# Shaping a minibinder against ImpB

The binder covers a largely β-sheet surface of ImpB, a type VI secretion system protein. One target strand lies open for backbone pairing, and the sheet beside it mixes nonpolar side chains with polar and charged ones.

Target sequence: MDNEIKTAAEAIEADALPRLYEVHSDPDRRNASDQPVPKGMTQKPAAQKSPAQWAYERVVLYLRNFEEQLDGDHEVGMGFAGGDAGVLRIEGMGYFDPDIVTFYGKDNAGARMQLVQHVTQLNVALRALPKAVQEAPANRIGFRLAQDLETQEPAQTGENT

Starting binder, 84 residues: SEDMFDEIRDFIISVLQELKDEMSPEEFYNFMKASKNLMISQEGDTVIVSIGDQKFYFKDGDFSEDDLEELADAIIAYAESVNQ

Modelled complex:
């Protein structure tokens, strides 16, 4: 009775992917949830993902989606509710199982910062900021994090290209 | 190799994991909520750890294992005070 699921691969994809709904005042606006998710996110079932891993992957998807809507003169900043962290220009993210997510980056003054949150504290806003370095390409941290997830195969013998 | 910022960050994570194992889920949630956004920042040679309204300052060249133990004691005392 339990496990009337299709193939193992189809079951993992169905259980691993977030369900996203968007409604926009412009009916012609494309739904960002229609884009393919990184392959690493579908490599194990939801029951094998910690709350921290789930939160990390969701934030990565939202960062990528937000960045895809930015022009080349803007990059993403992340605000965190409930504290004095201000807006952080994210340079990295991580998690510590089972329920800690971390955010690494710099504030507007360039001070190195790392924020440590329990998954139940996550309440973030994404903001479009002018590029920190005018002569450089805008940072696209969500794209880079999603690309990292694309190349991983965590359910196998460990190595992939 | 690791610098003082990374060493303090890793130590704090270990303390939080230990607290999580010793507290009820509700107590740990109350502590994390009261701590707001636990933050580690660096200004020059000084690392600043912010927990709730408290700040702890660590200076490169004068940093020791005793400082980490004092930080752990302060975090634990804060967590206990939140749940009284």
């Amino acid at each position: 009775m339990d496990n009337e699921i299709k193939t193992a691969a189809e079951a993992i994809e169905a259980d691993a992917l977030p369900r996203l709904y968007e409604v926009h005042s412009d009916p012609d606006r494309r739904n960002a949830s229609d884009q393919p998710v990184p392959k690493g996110m579908t490599q194990k079932p939801a029951a094998q993902k910690s709350p921290a891993q789930w939160a990390y992957e969701r934030v990565v998807l939202y960062l990528r989606n937000f960045e895809e809507q930015l022009d080349g003169d803007h990059e993403v900043g992340m605000g965190f509710a409930g504290g004095d962290a201000g807006v952080l220009r994210i340079e990295g993210m991580g998690y510590f199982d089972p329920d800690i997510v971390t955010f690494y980056g710099k504030d507007n003054a360039g001070a190195r910062m790392q924020l440590v949150q329990h998954v139940t504290q996550l309440n973030v806003a994404l903001r479009a900021l002018p590029k920190a370095v005018q002569e450089a390409p805008a940072n696209r941290i969500g794209f880079r994090l999603a690309q990292d997830l694309e190349t991983q195969e965590p359910a196998q013998t460990g190595e992939n290209t | 190799s690791e610098d003082m910022f990374d060493e303090i960050r890793d130590f704090i994570i270990s303390v939080l994991q230990e607290l999580k194992d010793e507290m009820s889920p509700e107590e740990f949630y109350n502590f994390m909520k009261a701590s707001k956004n636990l933050m580690i920042s660096q200004e020059g040679d000084t690392v600043i750890v912010s927990i709730g309204d408290q700040k702890f300052y660590f200076k490169d060249g004068d940093f020791s294992e005793d400082d980490l133990e004092e930080l752990a004691d302060a975090i634990i005392a804060y967590a206990e005070s939140v749940n009284q």

The binder's strand 1 pairs with the target strand running from R112 to V116. Its helix 1 crosses the sheet from target R112 to D99, and helix 2 lies by target H118, T120 and Q121. Every structure and outcome here comes from computational prediction, and none has been confirmed by experiment. Each mutant is built on and compared with the template, meaning the best design so far.

## The helices against the sheet

The first mutant combines F5K and F28Y. Binder F5, in helix 1, rests against target R112, M113 and Q114, while F28, in helix 2, touches target H118. Predicted binding is reduced, and the mutant has no reliable placement on the target. Lysine gives up a flat ring and puts a positive charge near R112, a plausible cause, though the two changes cannot be separated here.

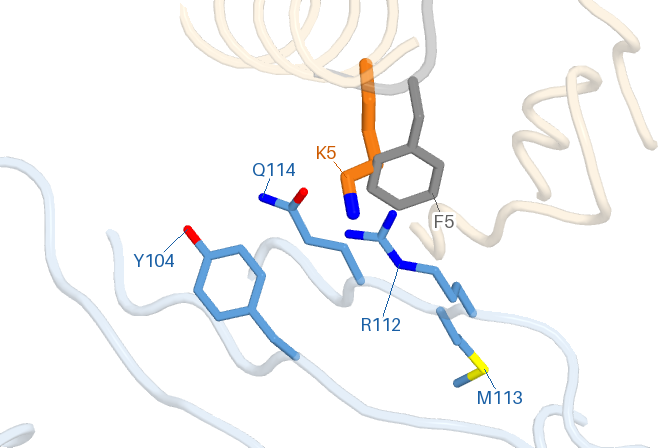
F5K with target Y104, R112, M113 and Q114, showing the old side chain in gray, the new one in orange and target residues in blue. Here and below, any dashes link polar atoms that lie close in one sampled model; only those that persist from model to model count as bonds in the text.

K33N replaces a helix 2 lysine that only grazes target Q121. Computed binding goes up, and this mutant becomes the template. N33 is just as lightly engaged with Q121, although binder I40 now leans on target Q114. The local contacts do not explain the gain.

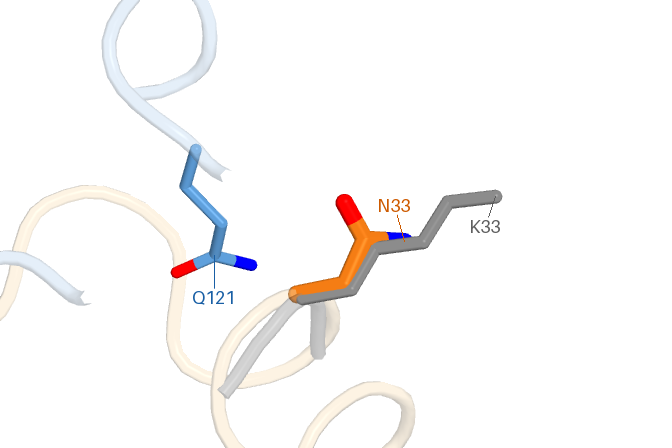
K33N beside target Q121.

L16K changes a helix 1 leucine in light contact with target I100 and V116. The mutant underperforms badly in silico, with no dependable bound arrangement. A charge among these nonpolar groups is probably costly, and the leucine may also support the binder's own core.

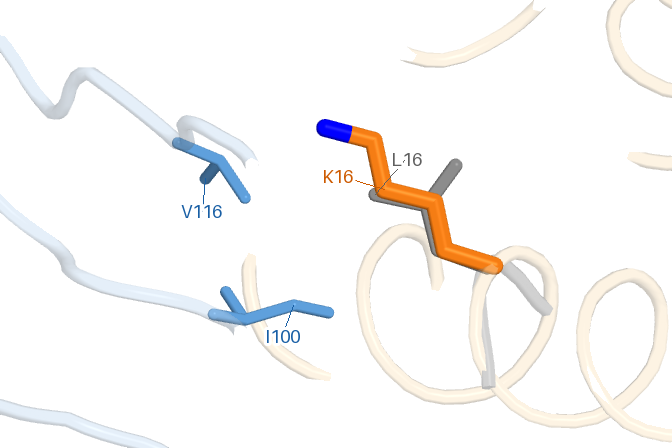
L16K with target I100 and V116, the mutant laid onto the template's pose.

D6N removes a negative charge from helix 1. Binder D6 forms a salt bridge with target R112 in the starting model, but has no consistent partner in the current template. The change is computed to be unfavorable, and the docking becomes uncertain. Longer-range attraction to R112 may matter, but no lasting contact accounts for the result.

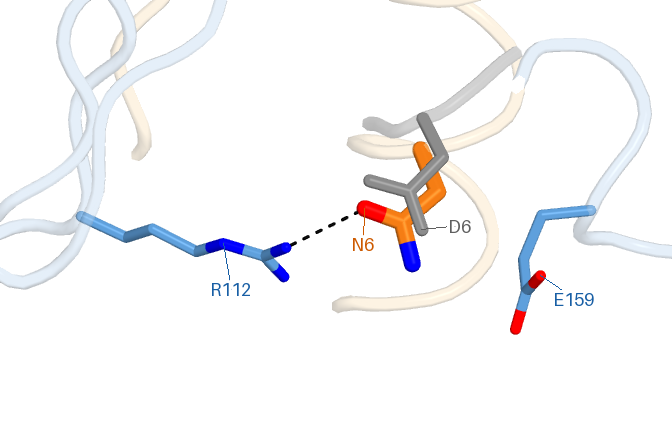
D6N with target R112 and E159.

## The paired strand and its neighbors

I13F, L16Q and I40F come together. In helix 1, I13 touches target F96 and L16 brushes I100 and V116. In strand 1, I40 meets target Q114 through both a backbone hydrogen bond and packing. Computed binding goes down sharply, leaving no trustworthy model of the complex. A polar residue at 16 echoes L16K, but either added ring could also crowd the interface.

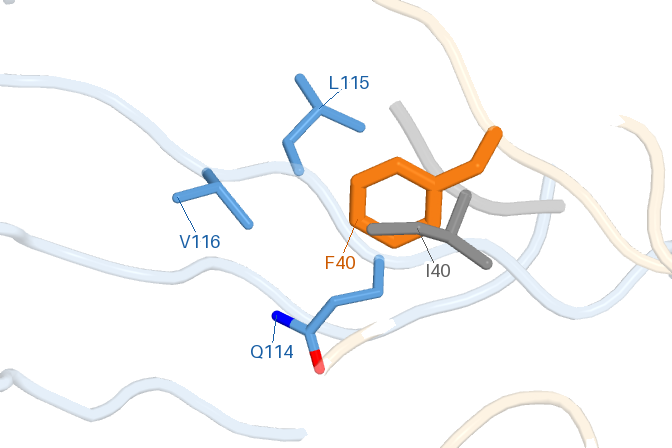
I40F with target Q114, L115 and V116, the mutant laid onto the template's pose.

L38D and E43Y both fall in strand 1. L38 pairs its backbone with target V116 and covers that valine's side chain, whereas E43 has no regular target contact. Predicted binding is greatly reduced, and no convincing docked structure emerges. Aspartate is the likelier culprit, since it favors strands poorly and would set a charge against valine, but it is not tested alone.

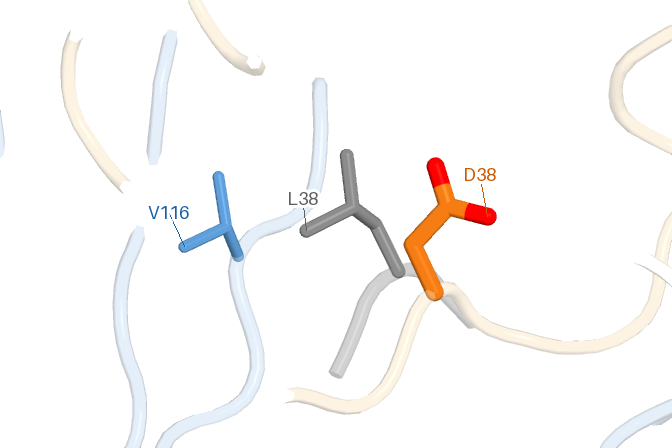
L38D beside target V116.

## Around target R112 and Q114

F5W enlarges a ring that, in this template, lies against target Y104, R112, M113 and Q114. The mutant outperforms the template in silico and replaces it. W5 keeps contact with R112 through Q114 and adds a hydrogen bond to Q114, though the Y104 contact drops away, as does the packing of binder I40. Along helix 1, R9 reaches target F96, I13 reaches I100, and Q17 bonds to the backbone of D97. The broad indole, with its NH donor, probably suits this bed of long, partly polar side chains.

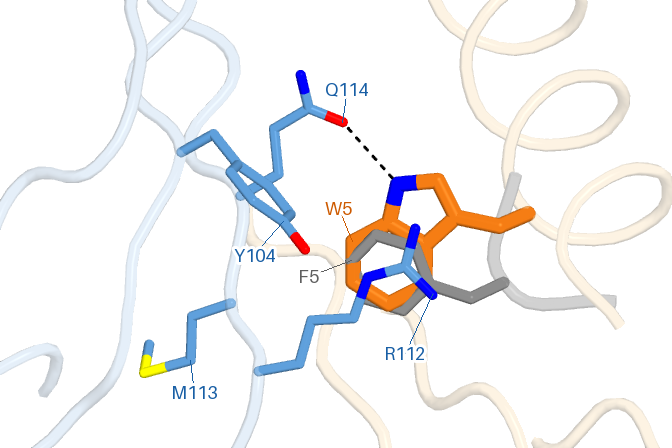
F5W with target Y104, R112, M113 and Q114.

Next come E2D, N37V and M39L. Binder E2 forms a salt bridge with target R112, loop residue N37 touches L115 and hydrogen bonds to Q117, and M39 lies over A85, M113 and L115. Together the changes are computed to be unfavorable. D2 keeps the salt bridge and L39 keeps the same partners, while V37 touches G83 and L115 but cannot make the side-chain bond to Q117. That loss may contribute, as may a poorer fit of the shorter side chains at 2 and 39.

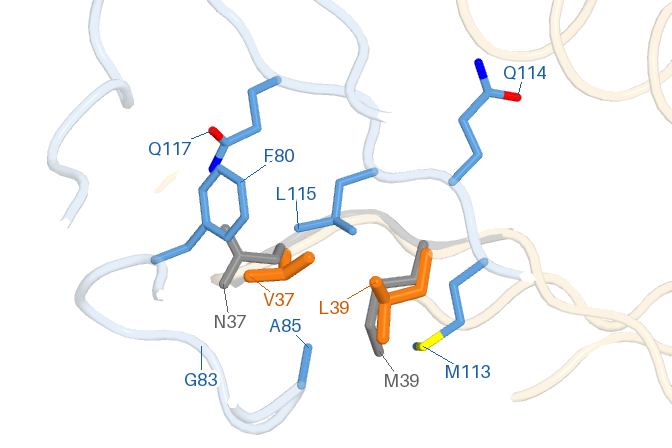
N37V and M39L with target G83, A85, M113, L115 and Q117.

F28Y returns, now with Q42E. Binder F28 touches target H118, and Q42 hydrogen bonds to R112 through both backbone and side chain. Predicted binding is essentially unchanged, so the template stays. Y28 still meets H118, and E42 keeps the backbone bond while forming a salt bridge with R112. Binder I13 loses target I100, and M32 no longer rests against Q121. A new salt bridge thus need not bring a net gain. The tolerance of Y28 here also points toward F5K as the trouble in the first mutant.

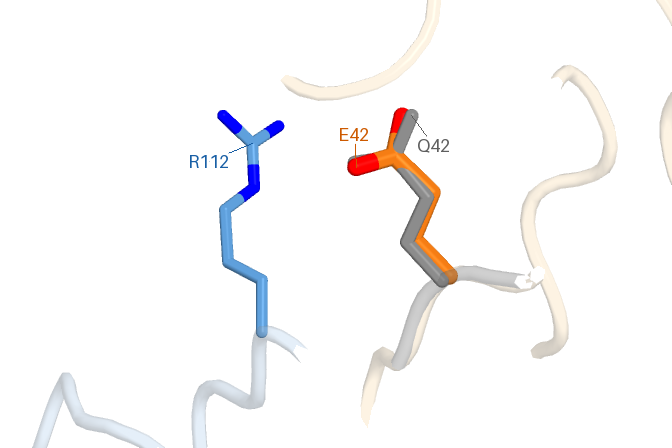
Q42E beside target R112.

R9L, D10S and I40V each shorten a side chain. Binder R9 spans target F96 and Q114, D10 skims F96, and I40 pairs its backbone with Q114. Computed binding goes down. V40 preserves the pairing, but L9 reaches only Q114, S10 has no stable contact, and I13 slips off target I100. Thinner coverage around F96 is a possible reason, with no single change isolated.

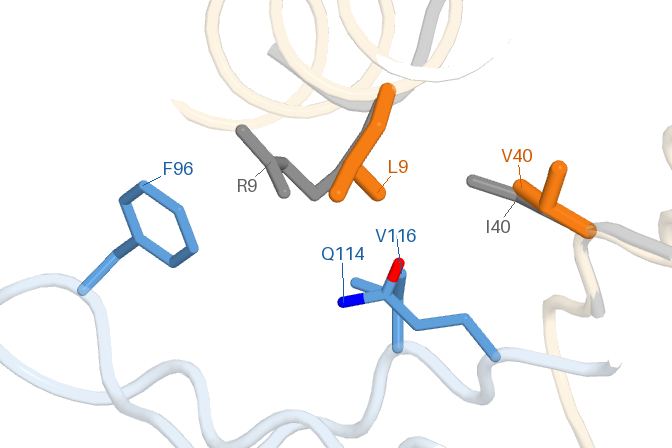
R9L and I40V with target F96, Q114 and V116.

## The face of helix 1

I13F is now tried alone, replacing an isoleucine that touches target F96 and I100. The mutant performs about as well as the template in silico and is not kept. F13 reaches F96, T102 and V116, and binder F28, Y29 and I40 pick up contacts with target I100, H118 and Q114, respectively. However, W5 and Q17 lose their hydrogen bonds and R9 leaves F96, so gains and losses may cancel. This change by itself does not reproduce the earlier triple mutant's large drop.

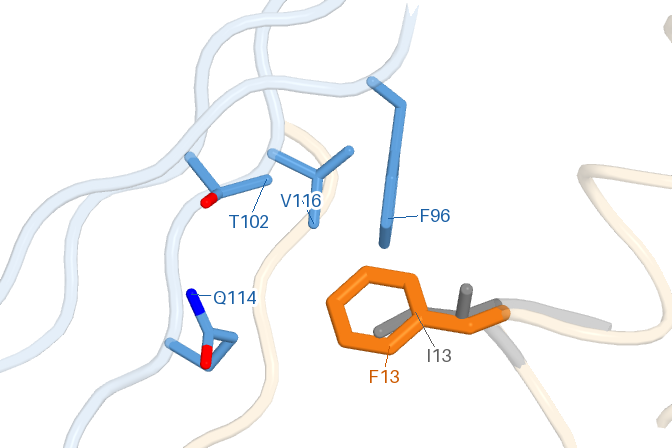
I13F with target F96, T102, Q114 and V116, the old binder laid onto the new pose.

D6K reverses the charge of a binder residue that still has no regular target partner. Predicted binding is reduced, and K6 finds no partner either. Both replacements of D6 remove its negative charge and both underperform, which suggests a favorable electrostatic role near target R112 or a role in stabilizing the helix.

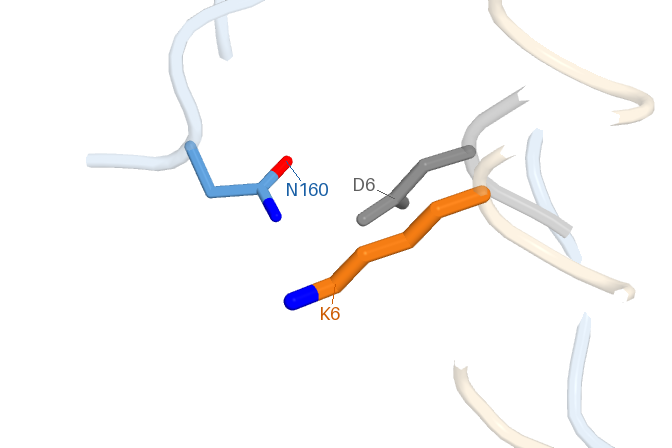
D6K with target N160.

W5Y exchanges the indole, which covers target R112, M113 and Q114 and hydrogen bonds to Q114, for a phenol. The change is computed to be unfavorable. Y5 touches R112 and Q114 but loses M113 and the hydrogen bond. Binder R9 shifts from target F96 to Y104 and I13 loses I100, while new packing by I40 and S41 fails to compensate. Since tryptophan outperforms both phenylalanine and tyrosine, its larger ring probably fits this patch better.

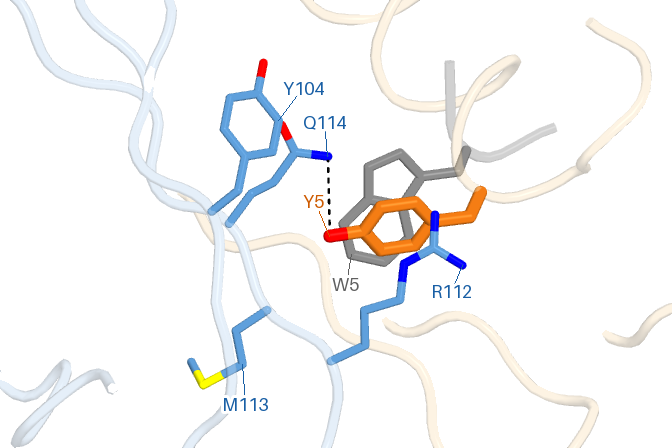
W5Y with target Y104, R112, M113 and Q114.

## Around target D99, V116 and H118

S14K, K20Q and Y29A form one mutant. Binder S14 makes no consistent target contact, K20 lies against target D99 in a salt bridge, and Y29 rests on T120. Predicted binding is improved, and all three changes enter the template. K14 stays unengaged, Q20 touches P98 and hydrogen bonds to D99, and A29 meets H118. Binder F28 gains target I100 and M32 gains V116 and Q117, although W5 loses its hydrogen bond, R9 loses F96 and I13 loses I100. Removing the bulky tyrosine may let helix 2 settle closer, but the credit belongs to the set.

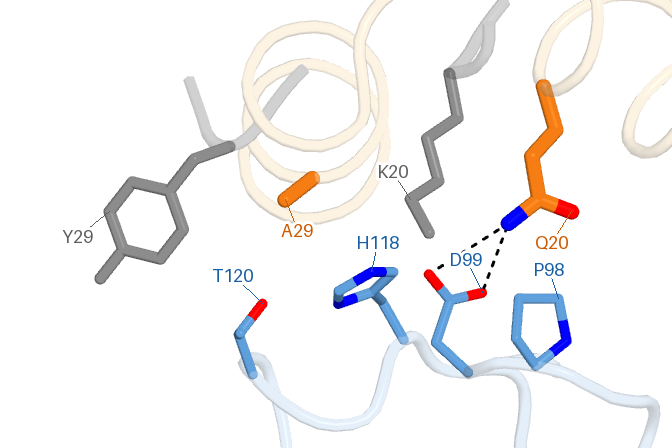
K20Q and Y29A with target P98, D99, H118 and T120.

I13F appears again, with L38I. Here binder I13 touches target F96, and L38 both pairs with and covers V116. Computed binding goes up, making this pair part of the template. F13 lies against T102 and V116, I38 retains both interactions with V116, and binder Q42 adds packing against R112. Isoleucine favors strands and may complement the ring around V116. Because I13F alone was neutral on an earlier template, the gain could come from L38I, the pair or the new background.

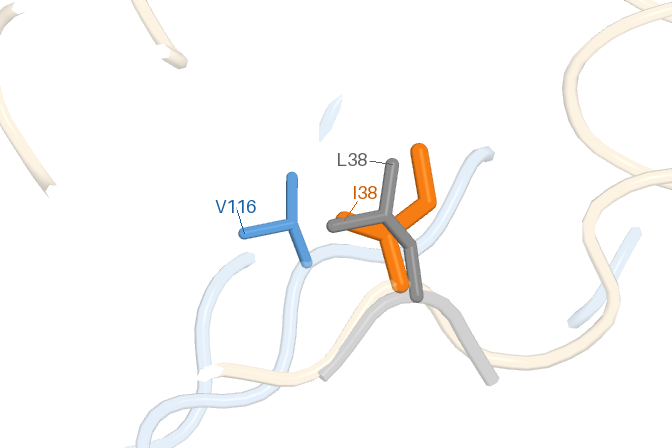
L38I beside target V116.

Q17A, N37G and I40L follow. Binder Q17 grazes target F96, N37 hydrogen bonds to Q117, and I40 pairs with and leans on Q114. Computed binding stays about level, and the template is retained. A17 settles against F96, G37 only brushes V116 and Q121, and L40 keeps just its backbone bond. Binder N33 gains contact with Q121, while K36 loses its backbone bond to that residue, W5 leaves Y104 and I38 stops covering V116. The bond from N37 to Q117 therefore looks dispensable, at least in this combination.

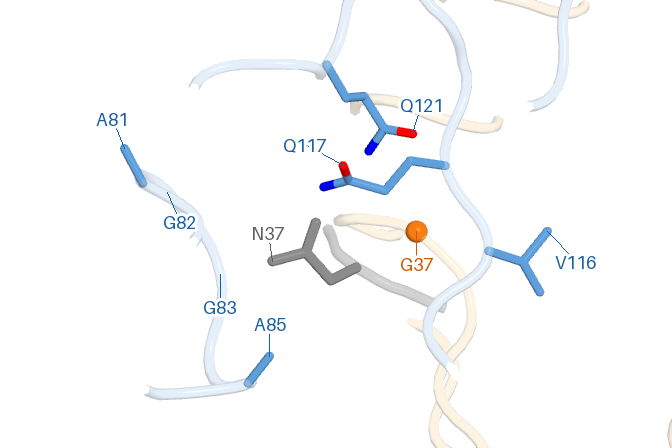
N37G with target A81, G82, G83, A85, V116, Q117 and Q121.

F13N puts a small amide in place of the ring lying on target T102 and V116. The mutant underperforms in silico. N13 only skims F96 and Q114, binder W5 loses Y104, and Q42 loses its side-chain hydrogen bond and packing with R112. Position 13 appears to need nonpolar bulk, which either isoleucine or phenylalanine supplies.

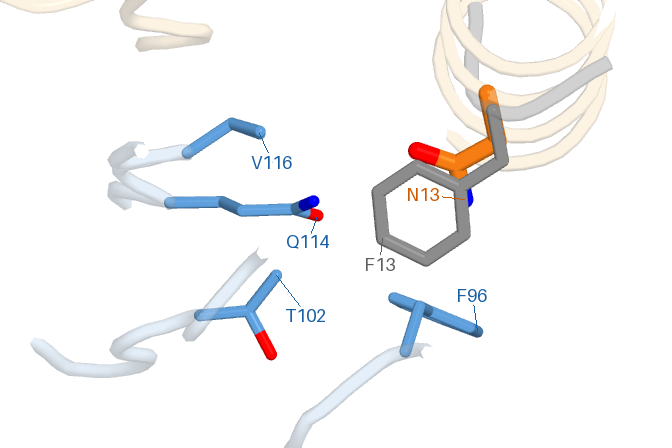
F13N with target F96, T102, Q114 and V116.

## What ImpB wants from a binder

The best design carries F5W, I13F, S14K, K20Q, Y29A, K33N and L38I. Its predicted binding is greatly improved over the start, and its interface is modelled with confidence.

Final binder: SEDMWDEIRDFIFKVLQELQDEMSPEEFANFMNASKNIMISQEGDTVIVSIGDQKFYFKDGDFSEDDLEELADAIIAYAESVNQ

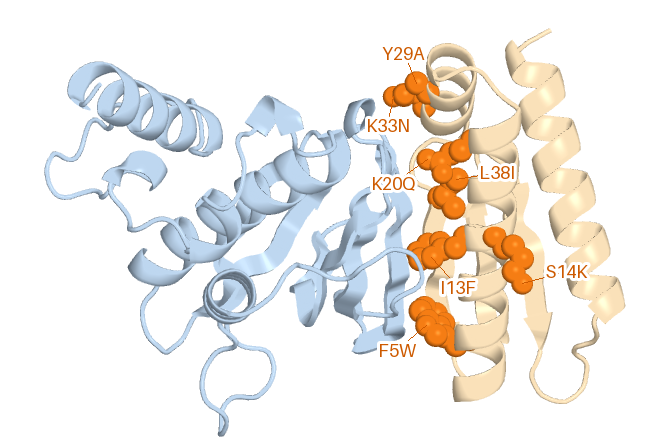
The whole final complex, with the target in pale blue, the binder in pale orange and side chains that differ from the start as orange spheres.

The predictions favor a binder strand whose positions 38, 40 and 42 pair with the backbone of target V116, Q114 and R112, with M39 covering A85, M113 and L115. They favor tryptophan at binder position 5, over target Y104 and R112 through Q114, and nonpolar side chains at 13, 16 and 38, around target I100, T102 and V116.

At the binder's helix 2, the favored arrangement places an aromatic residue at 28, alanine at 29 and methionine at 32 around target H118, though the alanine is tested only in combination. The polar rim accepts neutral amides, with binder Q20 bonding to target D99 and N33 to T120. Near target R112, the best model keeps acidic binder residues at 2 and 6.

The predictions argue against lysine at binder position 16, asparagine at 13, a smaller ring at 5 and loss of the negative charge at 6. With less certainty, because they come with other changes, they also disfavor lysine at 5, glutamine at 16 and aspartate at 38.